The target is a lipoprotein from Micrococcaceae.

Target sequence: MRVQKKLAVMSIGAAAIFGLTGCGTSLADSCEDFYEFDQEYATEIDRVMSTATSPDASDEDKAKAQDFVQEAREAFEEVVADAEDEEFLSSAGEIPPTYALFERFVEPDMTQEDQMELLQTGGMQSGLEAEAELIELCDAEIN

Starting binder sequence: IRLFFIEIIKRVKELYVTFEPDDRSVRSLFRRINRQAFIFSLLFDNGGANEELIEQWAKEFFKLVDQFFDRIKRFLQ

Backbone model:
């Protein structure tokens, strides 16, 4: 009985015929989703964050930034939820928490001390590093 | 120090405008450089005395700048 188990492992060649391509969201498909997200959200995120952190920013400016960043975070959470590639997920999975920190950064009751404390957290730094890694991965995949 | 980073950002913007790269990775890097530069300006305005934090942030900024220059080279040829 146990001898047949060893032979069955050596017979895996036939099972490899059904390739994994198209079995879900490939790395290439996830990278396309990332670039579509980036095209749609990245510039406007930078604009609303800049407005909301200005010395002249109103509570309305901050609320608009929070709402837009939350919308972007939720959109990227769908990109992460659909992804199956482990290299993509390793970096991309850290991005939504970073956006949550951006949402906190522009809360109307945040003091400058609170904001500086957020900039000192490892979460903002690791999230920014994760974005750089994701861009490198997807450039290599899609070119 | 602050003027040095401003000059680097100016050079990055000049290259981006000059070559108008039709490359999604270059555009994404450009957007991230601008985001990091904005965070850096906040550090100088609110807490520039914290050298460790400035060094951590500057390391990521220069990493993105190096990636940008590496990618933009494809359009110099």
């Amino acid at each position: 009985m146990r001898v047949q188990k060893k032979l069955a492992v050596m017979s895996i060649g036939a099972a490899a015929i059904f390739g994994l391509t198209g079995c879900g969201t490939s790395l290439a498909d996830s990278c396309e989703d990332f670039y579509e997200f980036d095209q749609e959200y990245a510039t406007e995120i930078d604009r609303v964050m800049s407005t909301a952190t200005s010395p002249d920013a109103s509570d309305e400016d901050k609320a608009k930034a929070q709402d837009f960043v939350q919308e972007a975070r939720e959109a990227f959470e769908e990109v992460v939820a659909d992804a199956e590639d482990e290299e993509f997920l390793s970096s991309a999975g850290e991005i939504p928490p970073t956006y949550a920190l951006f949402e906190r950064f522009v809360e109307p009751d945040m003091t400058q001390e609170d904001q500086m404390e957020l900039l000192q957290t490892g979460g903002m730094q690791s999230g920014l590093e994760a974005e750089a890694e994701l861009i490198e991965l997807c450039d290599a995949e899609i070119n | 120090i602050r003027l040095f980073f401003i000059e680097i950002i100016k050079r990055v913007k000049e290259l981006y405008v000059t070559f108008e790269p039709d490359d999604r990775s270059v555009r994404s890097l450009f957007r991230r450089i601008n985001r990091q530069a904005f965070i850096f300006s906040l550090l100088f305005d609110n807490g520039g005395a914290n050298e460790e934090l400035i060094e951590q942030w500057a390391k990521e900024f220069f990493k993105l700048v190096d990636q940008f220059f590496d990618r933009i080279k494809r359009f110099l040829q």

All structures and binding effects described here were inferred by computation, not observed in experiments.

## Variant 1: Phe38Ile and Glu60Ile

In the starting binder, Phe38 on helix 2 rested against target Ser50 and Thr53, while Glu60 on helix 3 lay against the like-charged target Glu129. With both mutated to isoleucine, the design ranked better and became the baseline.

Ile60 packed against target Gln125, Leu128 and Glu129, and Ile38 kept only the Ser50 contact. Trading charge repulsion for nonpolar packing probably helped, although neither mutation was tested alone.

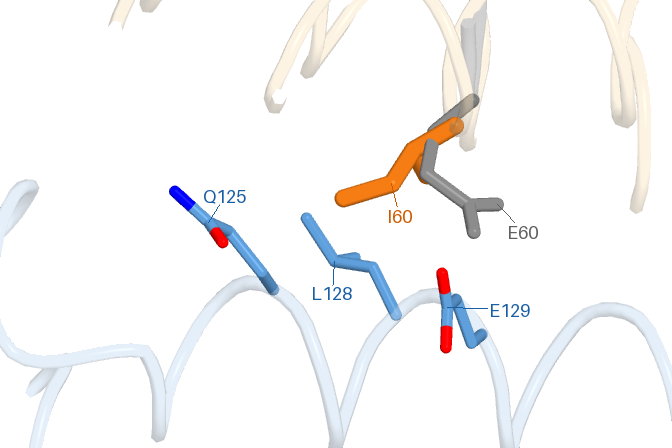
Glu60Ile, with the old side chain in gray, the new one in orange, and target Gln125, Leu128 and Glu129 in blue. Here and below, any dashes link polar atoms that lie close in one sampled model; some don't hold up in repeat predictions, and the text doesn't count them.

## Variant 2: Arg32Asn and Asn46Lys

Both mutations fell on binder helix 2, where Arg32 formed salt bridges with target Asp38 and Glu131, and Asn46 touched target Met116. Predicted affinity was lower, so the baseline stood.

Asn32 hydrogen-bonded to target Glu131 and the Leu128 backbone, and Lys46 added a hydrogen bond to target Gln115. A short, neutral amide was probably a poor substitute for a positive charge between two carboxylates.

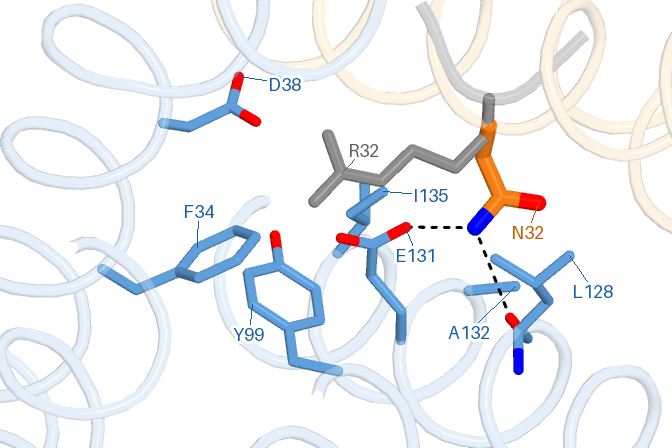
Arg32Asn among target Asp38, Leu128, Glu131 and their neighbors.

## Variant 3: Asp23Gln and Gln36Tyr

The binder's loop residue Asp23 sat near another acid, target Asp139, and Gln36 on helix 2 leaned on target Leu128. The double mutant ranked about level with the baseline and was not kept.

Gln23 shed the repulsion but found no lasting partner, and Tyr36 only grazed Leu128. The charge clash at this loop may have cost little.

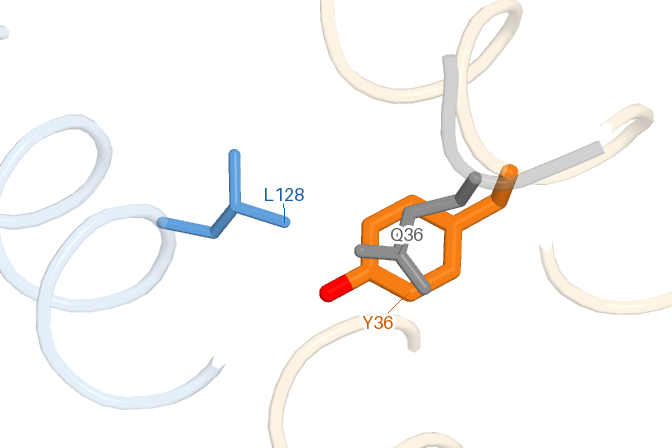
Gln36Tyr beside target Leu128.

## Variant 4: Arg32Asp and Gln67Arg

This variant reversed the charge of binder Arg32, the partner of target Asp38 and Glu131. It also replaced Gln67 on helix 3, which hydrogen-bonded to target Glu136 and the Ala132 backbone. The pair was expected to reduce affinity and was dropped.

Asp32 put a negative charge beside Glu131, while Arg67 lay against Glu136 without the former hydrogen bonds. Turning attraction into repulsion was the likely problem, though both mutations may have contributed.

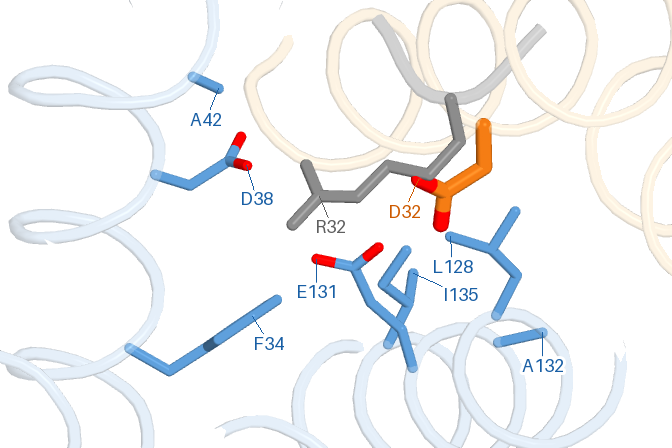
Arg32Asp with target residues including Asp38, Glu131 and Ile135.

## Variant 5: Leu29Lys and Lys63Arg

Binder Leu29 on helix 2 contacted target Ile135, and Lys63 on helix 3 just reached target Glu129, Ala132 and Glu133. Mutating both left predicted affinity essentially unchanged, and the baseline stayed.

Lys29 gained a salt bridge to target Asp139, and Arg63 paired with target Glu133 and Glu136. Salt bridges at the edge of an interface often barely repay the cost of displacing water, which may have been the case here.

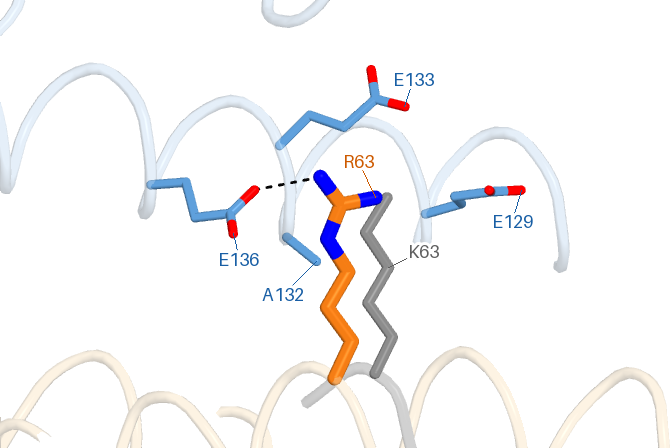
Lys63Arg facing target Glu129, Ala132, Glu133 and Glu136.

## Variant 6: Ser28His and Ile60Tyr

Rings replaced binder Ser28, which hydrogen-bonded to target Asp38 and touched Ile135 from helix 2, and binder Ile60, which lay on target Gln125, Leu128 and Glu129. The variant ranked far worse and was discarded.

The binder could not be placed reliably, so there were no new contacts to interpret. Histidine may have crowded a site suited to a small residue, but a tyrosine effect could not be excluded.

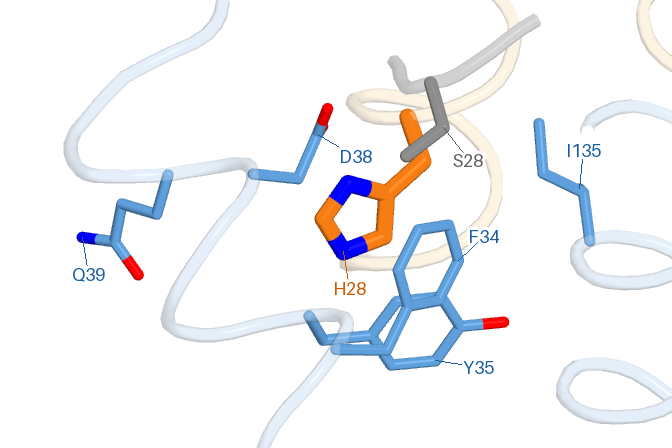
Ser28His near target Phe34, Tyr35, Asp38, Gln39 and Ile135.

## Variant 7: Asp23Glu and Arg32Ala

One mutation lengthened binder Asp23, near target Asp139. The other truncated binder Arg32, which bridged target Asp38 and Glu131. Predicted affinity was far lower, and neither was carried forward.

Glu23 remained close to the like charge, while Ala32 scarcely reached Glu131. Three different replacements of Arg32 had now accompanied a worse ranking, which suggested that its salt bridges mattered, although each came with a second mutation.

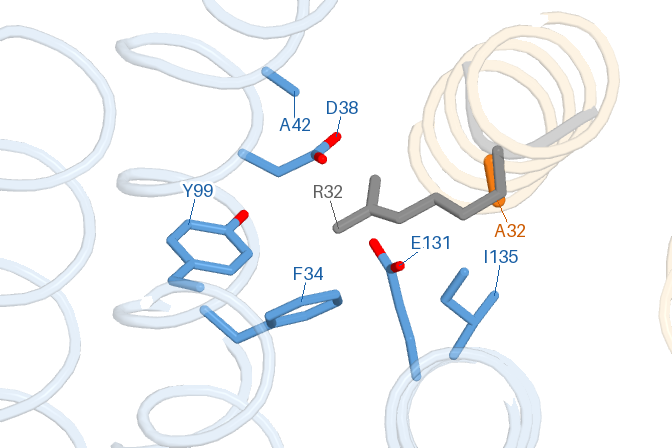
Arg32Ala amid target Asp38, Tyr99, Glu131 and nearby residues.

## Variant 8: Ser25Leu and Leu42Tyr

Toward opposite ends of binder helix 2, Ser25 hydrogen-bonded to target Asp139 and Leu42 nestled against target Thr53 and Phe105. Enlarging both gave a design that ranked worse, leaving the baseline in place.

Leu25 touched target Tyr35, Ile135 and Asp139 but lost the hydrogen bond. Tyr42 met target Phe105, Met116 and Leu119 and hydrogen-bonded to Gln115. The added contacts may have been outweighed by covering a carboxylate with leucine or by accommodating the ring.

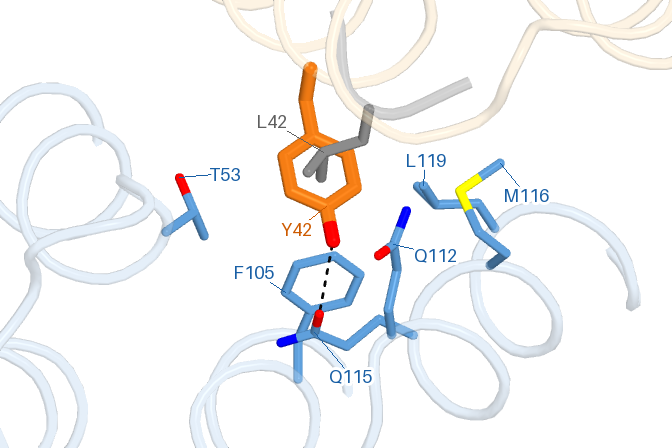
Leu42Tyr with target residues including Thr53, Phe105, Gln115, Met116 and Leu119.

## Variant 9: Ile60Phe

A single mutation put phenylalanine in place of binder Ile60, over target Gln125, Leu128 and Glu129. It was expected to make little difference to affinity, so isoleucine stayed.

The ring contacted the same residues, suggesting that extra nonpolar bulk added nothing there. Its tolerance also pointed toward His28 as the trouble in variant 6, though tyrosine's hydroxyl remained a possible cause.

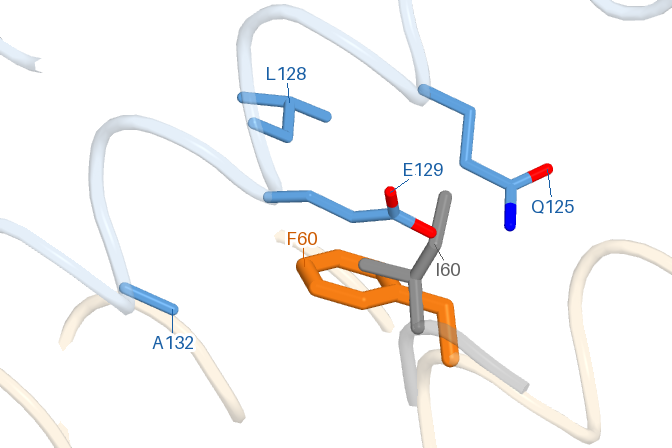
Ile60Phe over target Gln125, Leu128, Glu129 and Ala132.

## Variant 10: Leu29Phe

Binder Leu29, which rested on target Ile135, was likewise changed to phenylalanine. Predicted affinity was higher, and this variant became the baseline.

Phe29 spanned target Ala132 and Ile135, and binder Arg32 now also lay against Ile135. The gain belonged to this mutation alone, probably because the ring covered more of a nonpolar patch on an otherwise acidic helix.

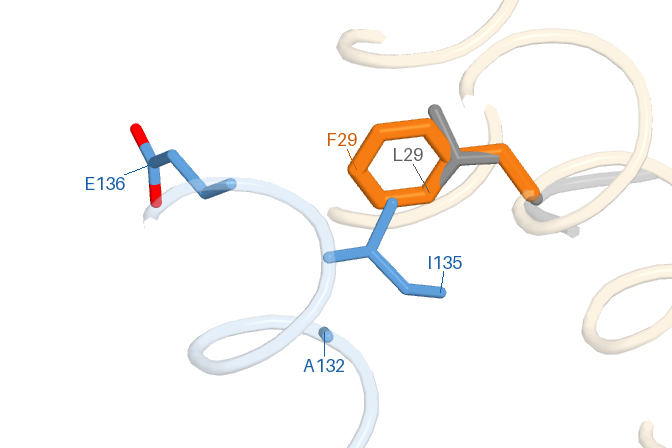
Leu29Phe next to target Ala132, Ile135 and Glu136.

## Variant 11: Ser28Ala and Arg31Lys

Binder Ser28 and Arg31 on helix 2 both engaged target Asp38, through a hydrogen bond and a salt bridge respectively. Arg31 also hydrogen-bonded to target Gln39 and Thr43 and touched Ala42. The ranking hardly moved with these mutations, and they were set aside.

Ala28 retained serine's contact with target Ile135, and Lys31 stayed with Ala42 and Thr43. Both links to Asp38 were gone, so they were apparently dispensable or offset by new hydrogen bonds from binder Ser25 and Arg27.

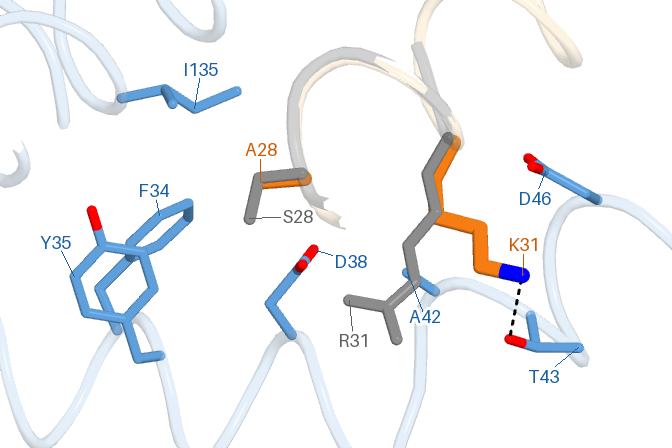
Arg31Lys and Ser28Ala with target Asp38, Ala42, Thr43, Ile135 and their surroundings.

## Variant 12: Leu43Ile and Leu64Ile

Two binder leucines became isoleucines: Leu43 on helix 2, which packed against target Met116 and Leu119, and Leu64 on helix 3, which only brushed target Ala132. Together the mutations were expected to enhance affinity, and both entered the baseline.

Ile64 settled onto target Leu128 and Ala132, whereas Ile43 drew back from its partners. Binder Gln56 gained a hydrogen bond to the target Gln120 backbone, and binder Arg71 a salt bridge to target Glu136. The altered branching may have seated helix 3 better, but the credit could not be divided.

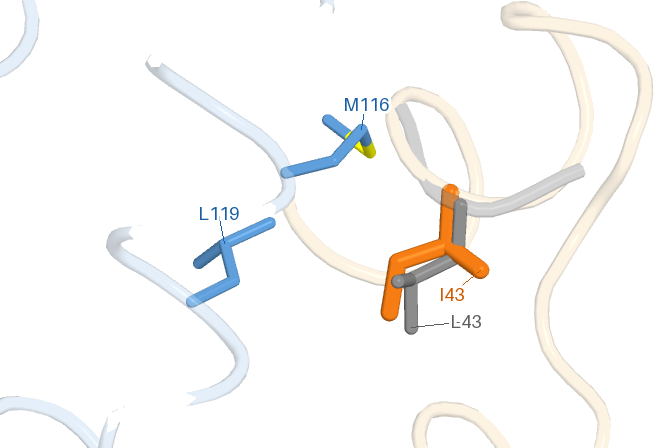
Leu43Ile beside target Met116 and Leu119.

## Variant 13: Arg71Lys

On binder helix 3, Arg71 formed salt bridges with target Glu136 and Asp139. Lysine in its place ranked about the same and was not adopted.

Lys71 kept both bridges, so the position seemed to use positive charge without needing arginine's particular shape.

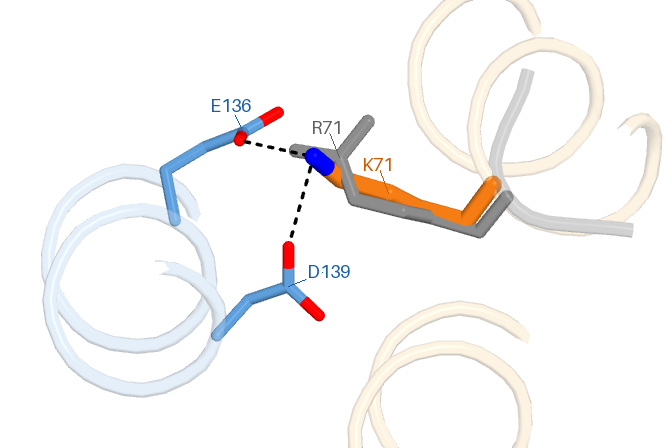
Arg71Lys opposite target Glu136 and Asp139.

## Variant 14: Arg24Lys and Arg71Lys

Arg71Lys returned alongside a mutation of binder Arg24 on helix 2, which paired with target Glu32 and lay against Tyr35. Predicted affinity was similar to that of the baseline, which was retained.

Both lysines reproduced the arginines' contacts, suggesting that either basic residue could serve at these sites.

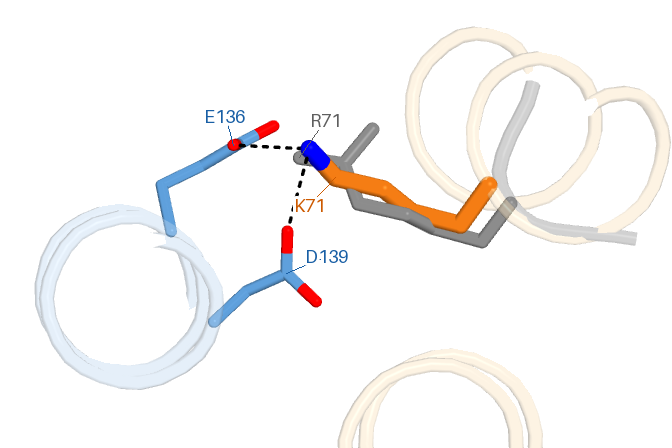
Arg71Lys in the double mutant, with target Glu136 and Asp139.

## Variant 15: Arg31Tyr and Ile64Leu

In the baseline, binder Arg31 contacted target Ala42 and formed a salt bridge with Asp38, while binder Ile64 sat on target Leu128 and Ala132. Introducing tyrosine and restoring leucine made no clear difference to the ranking, and neither was kept.

Tyr31 still packed against Asp38 and Ala42, without the salt bridge, and Leu64 kept only Leu128. Charge at position 31 thus appeared optional. Ile64 alone might not explain variant 12's gain, unless tyrosine masked its loss here.

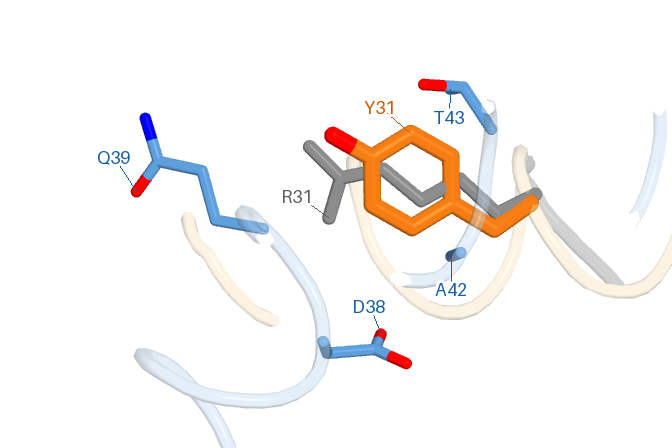
Arg31Tyr alongside target Asp38, Gln39, Ala42 and Thr43.

## Variant 16: Arg31His and Gln67Val

Histidine replaced binder Arg31 at target Asp38 and Ala42, and valine replaced binder Gln67, a hydrogen-bond partner of target Glu136. This combination ranked worse and was dropped.

His31 shifted away from Asp38 toward target Thr43 and Asp46, hydrogen-bonding to the latter, while Val67 made only glancing contact with Glu136. Since position 31 had tolerated other side chains, losing glutamine's hydrogen bond was a plausible cause. However, that bond had also vanished in variant 15 without a net penalty.

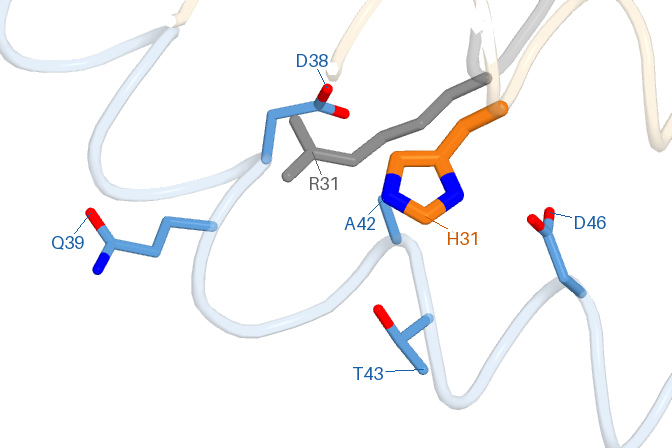
Arg31His near target Asp38, Gln39, Ala42, Thr43 and Asp46.

## Variant 17: Arg31Pro

Binder Arg31, still against target Asp38 and Ala42, was next mutated alone to proline. The change was expected to reduce affinity, and the baseline held.

Pro31 touched only Ala42. Lysine and tyrosine had also given up the salt bridge, so the likelier cause was the backbone: proline lacks an amide hydrogen and may have distorted helix 2.

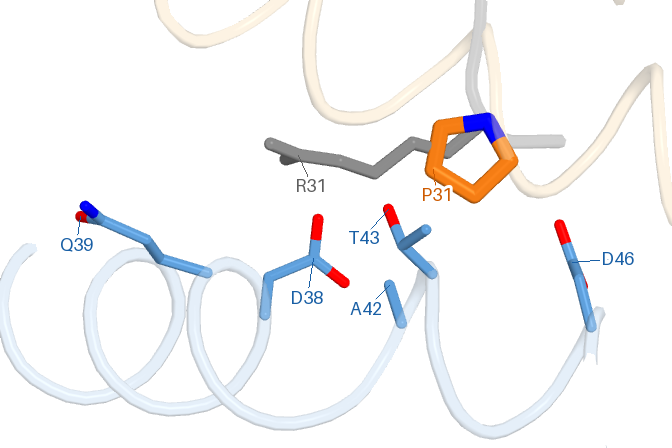
Arg31Pro facing target Asp38, Gln39, Ala42, Thr43 and Asp46.

## Variant 18: Arg35Val

From the middle of helix 2, binder Arg35 formed salt bridges with target Asp46 and Glu131 and lay against Phe102. With valine there, predicted affinity was far lower, and the mutation was rejected.

No dependable model of the complex emerged. Short, uncharged valine presumably could not replace a side chain that linked acids on separate target helices.

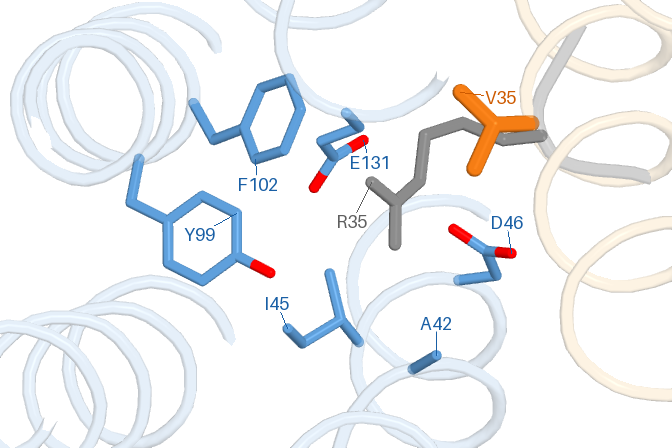
Arg35Val laid onto the earlier design's pose, with target residues including Asp46, Phe102 and Glu131.

## The resulting design

The best design overall was variant 12, which carried Leu29Phe, Phe38Ile, Leu43Ile, Glu60Ile and Leu64Ile. It ranked far better than the start, and its interface was predicted with confidence.

Final binder sequence: IRLFFIEIIKRVKELYVTFEPDDRSVRSFFRRINRQAIIFSLIFDNGGANEELIEQWAKIFFKIVDQFFDRIKRFLQ

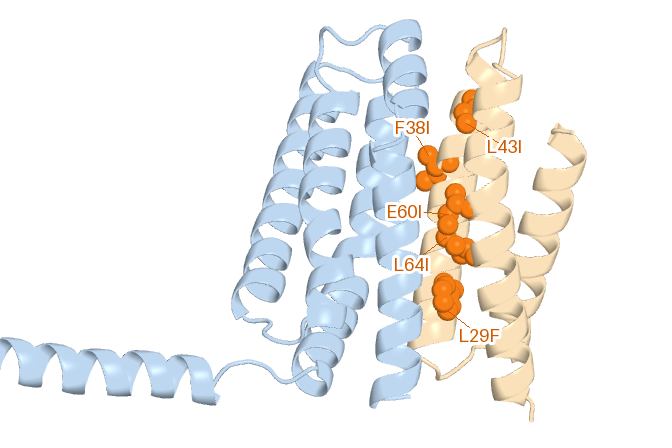
The whole final complex, with the target in pale blue, the binder in pale orange, and side chains that differ from the start as orange spheres.

## What the predictions favored

Against this acidic target, the predictions favored arginines at binder positions 32 and 35, reaching target Asp38, Asp46 and Glu131. Beside them, they favored nonpolar cover for target Leu128, Ala132 and Ile135: phenylalanine at binder position 29, isoleucine or phenylalanine at 60, and isoleucine at 64, which arrived together with Ile43. Binder Ile39, Leu42, Leu53 and Trp57 covered a second patch around target Phe105 and Leu119, though none was tested alone.

At the edges, either arginine or lysine suited binder positions 24 and 71, and additional salt bridges brought no clear predicted gain. Position 31 accepted lysine or tyrosine in paired mutations.

The results argued against shortening or neutralizing the binder's Arg32 or Arg35, placing acids at 32 or 60, and putting proline at 31. Less firmly, because the mutations came in pairs, they favored keeping binder positions 25 and 28 small, leucine at 42 and glutamine at 67.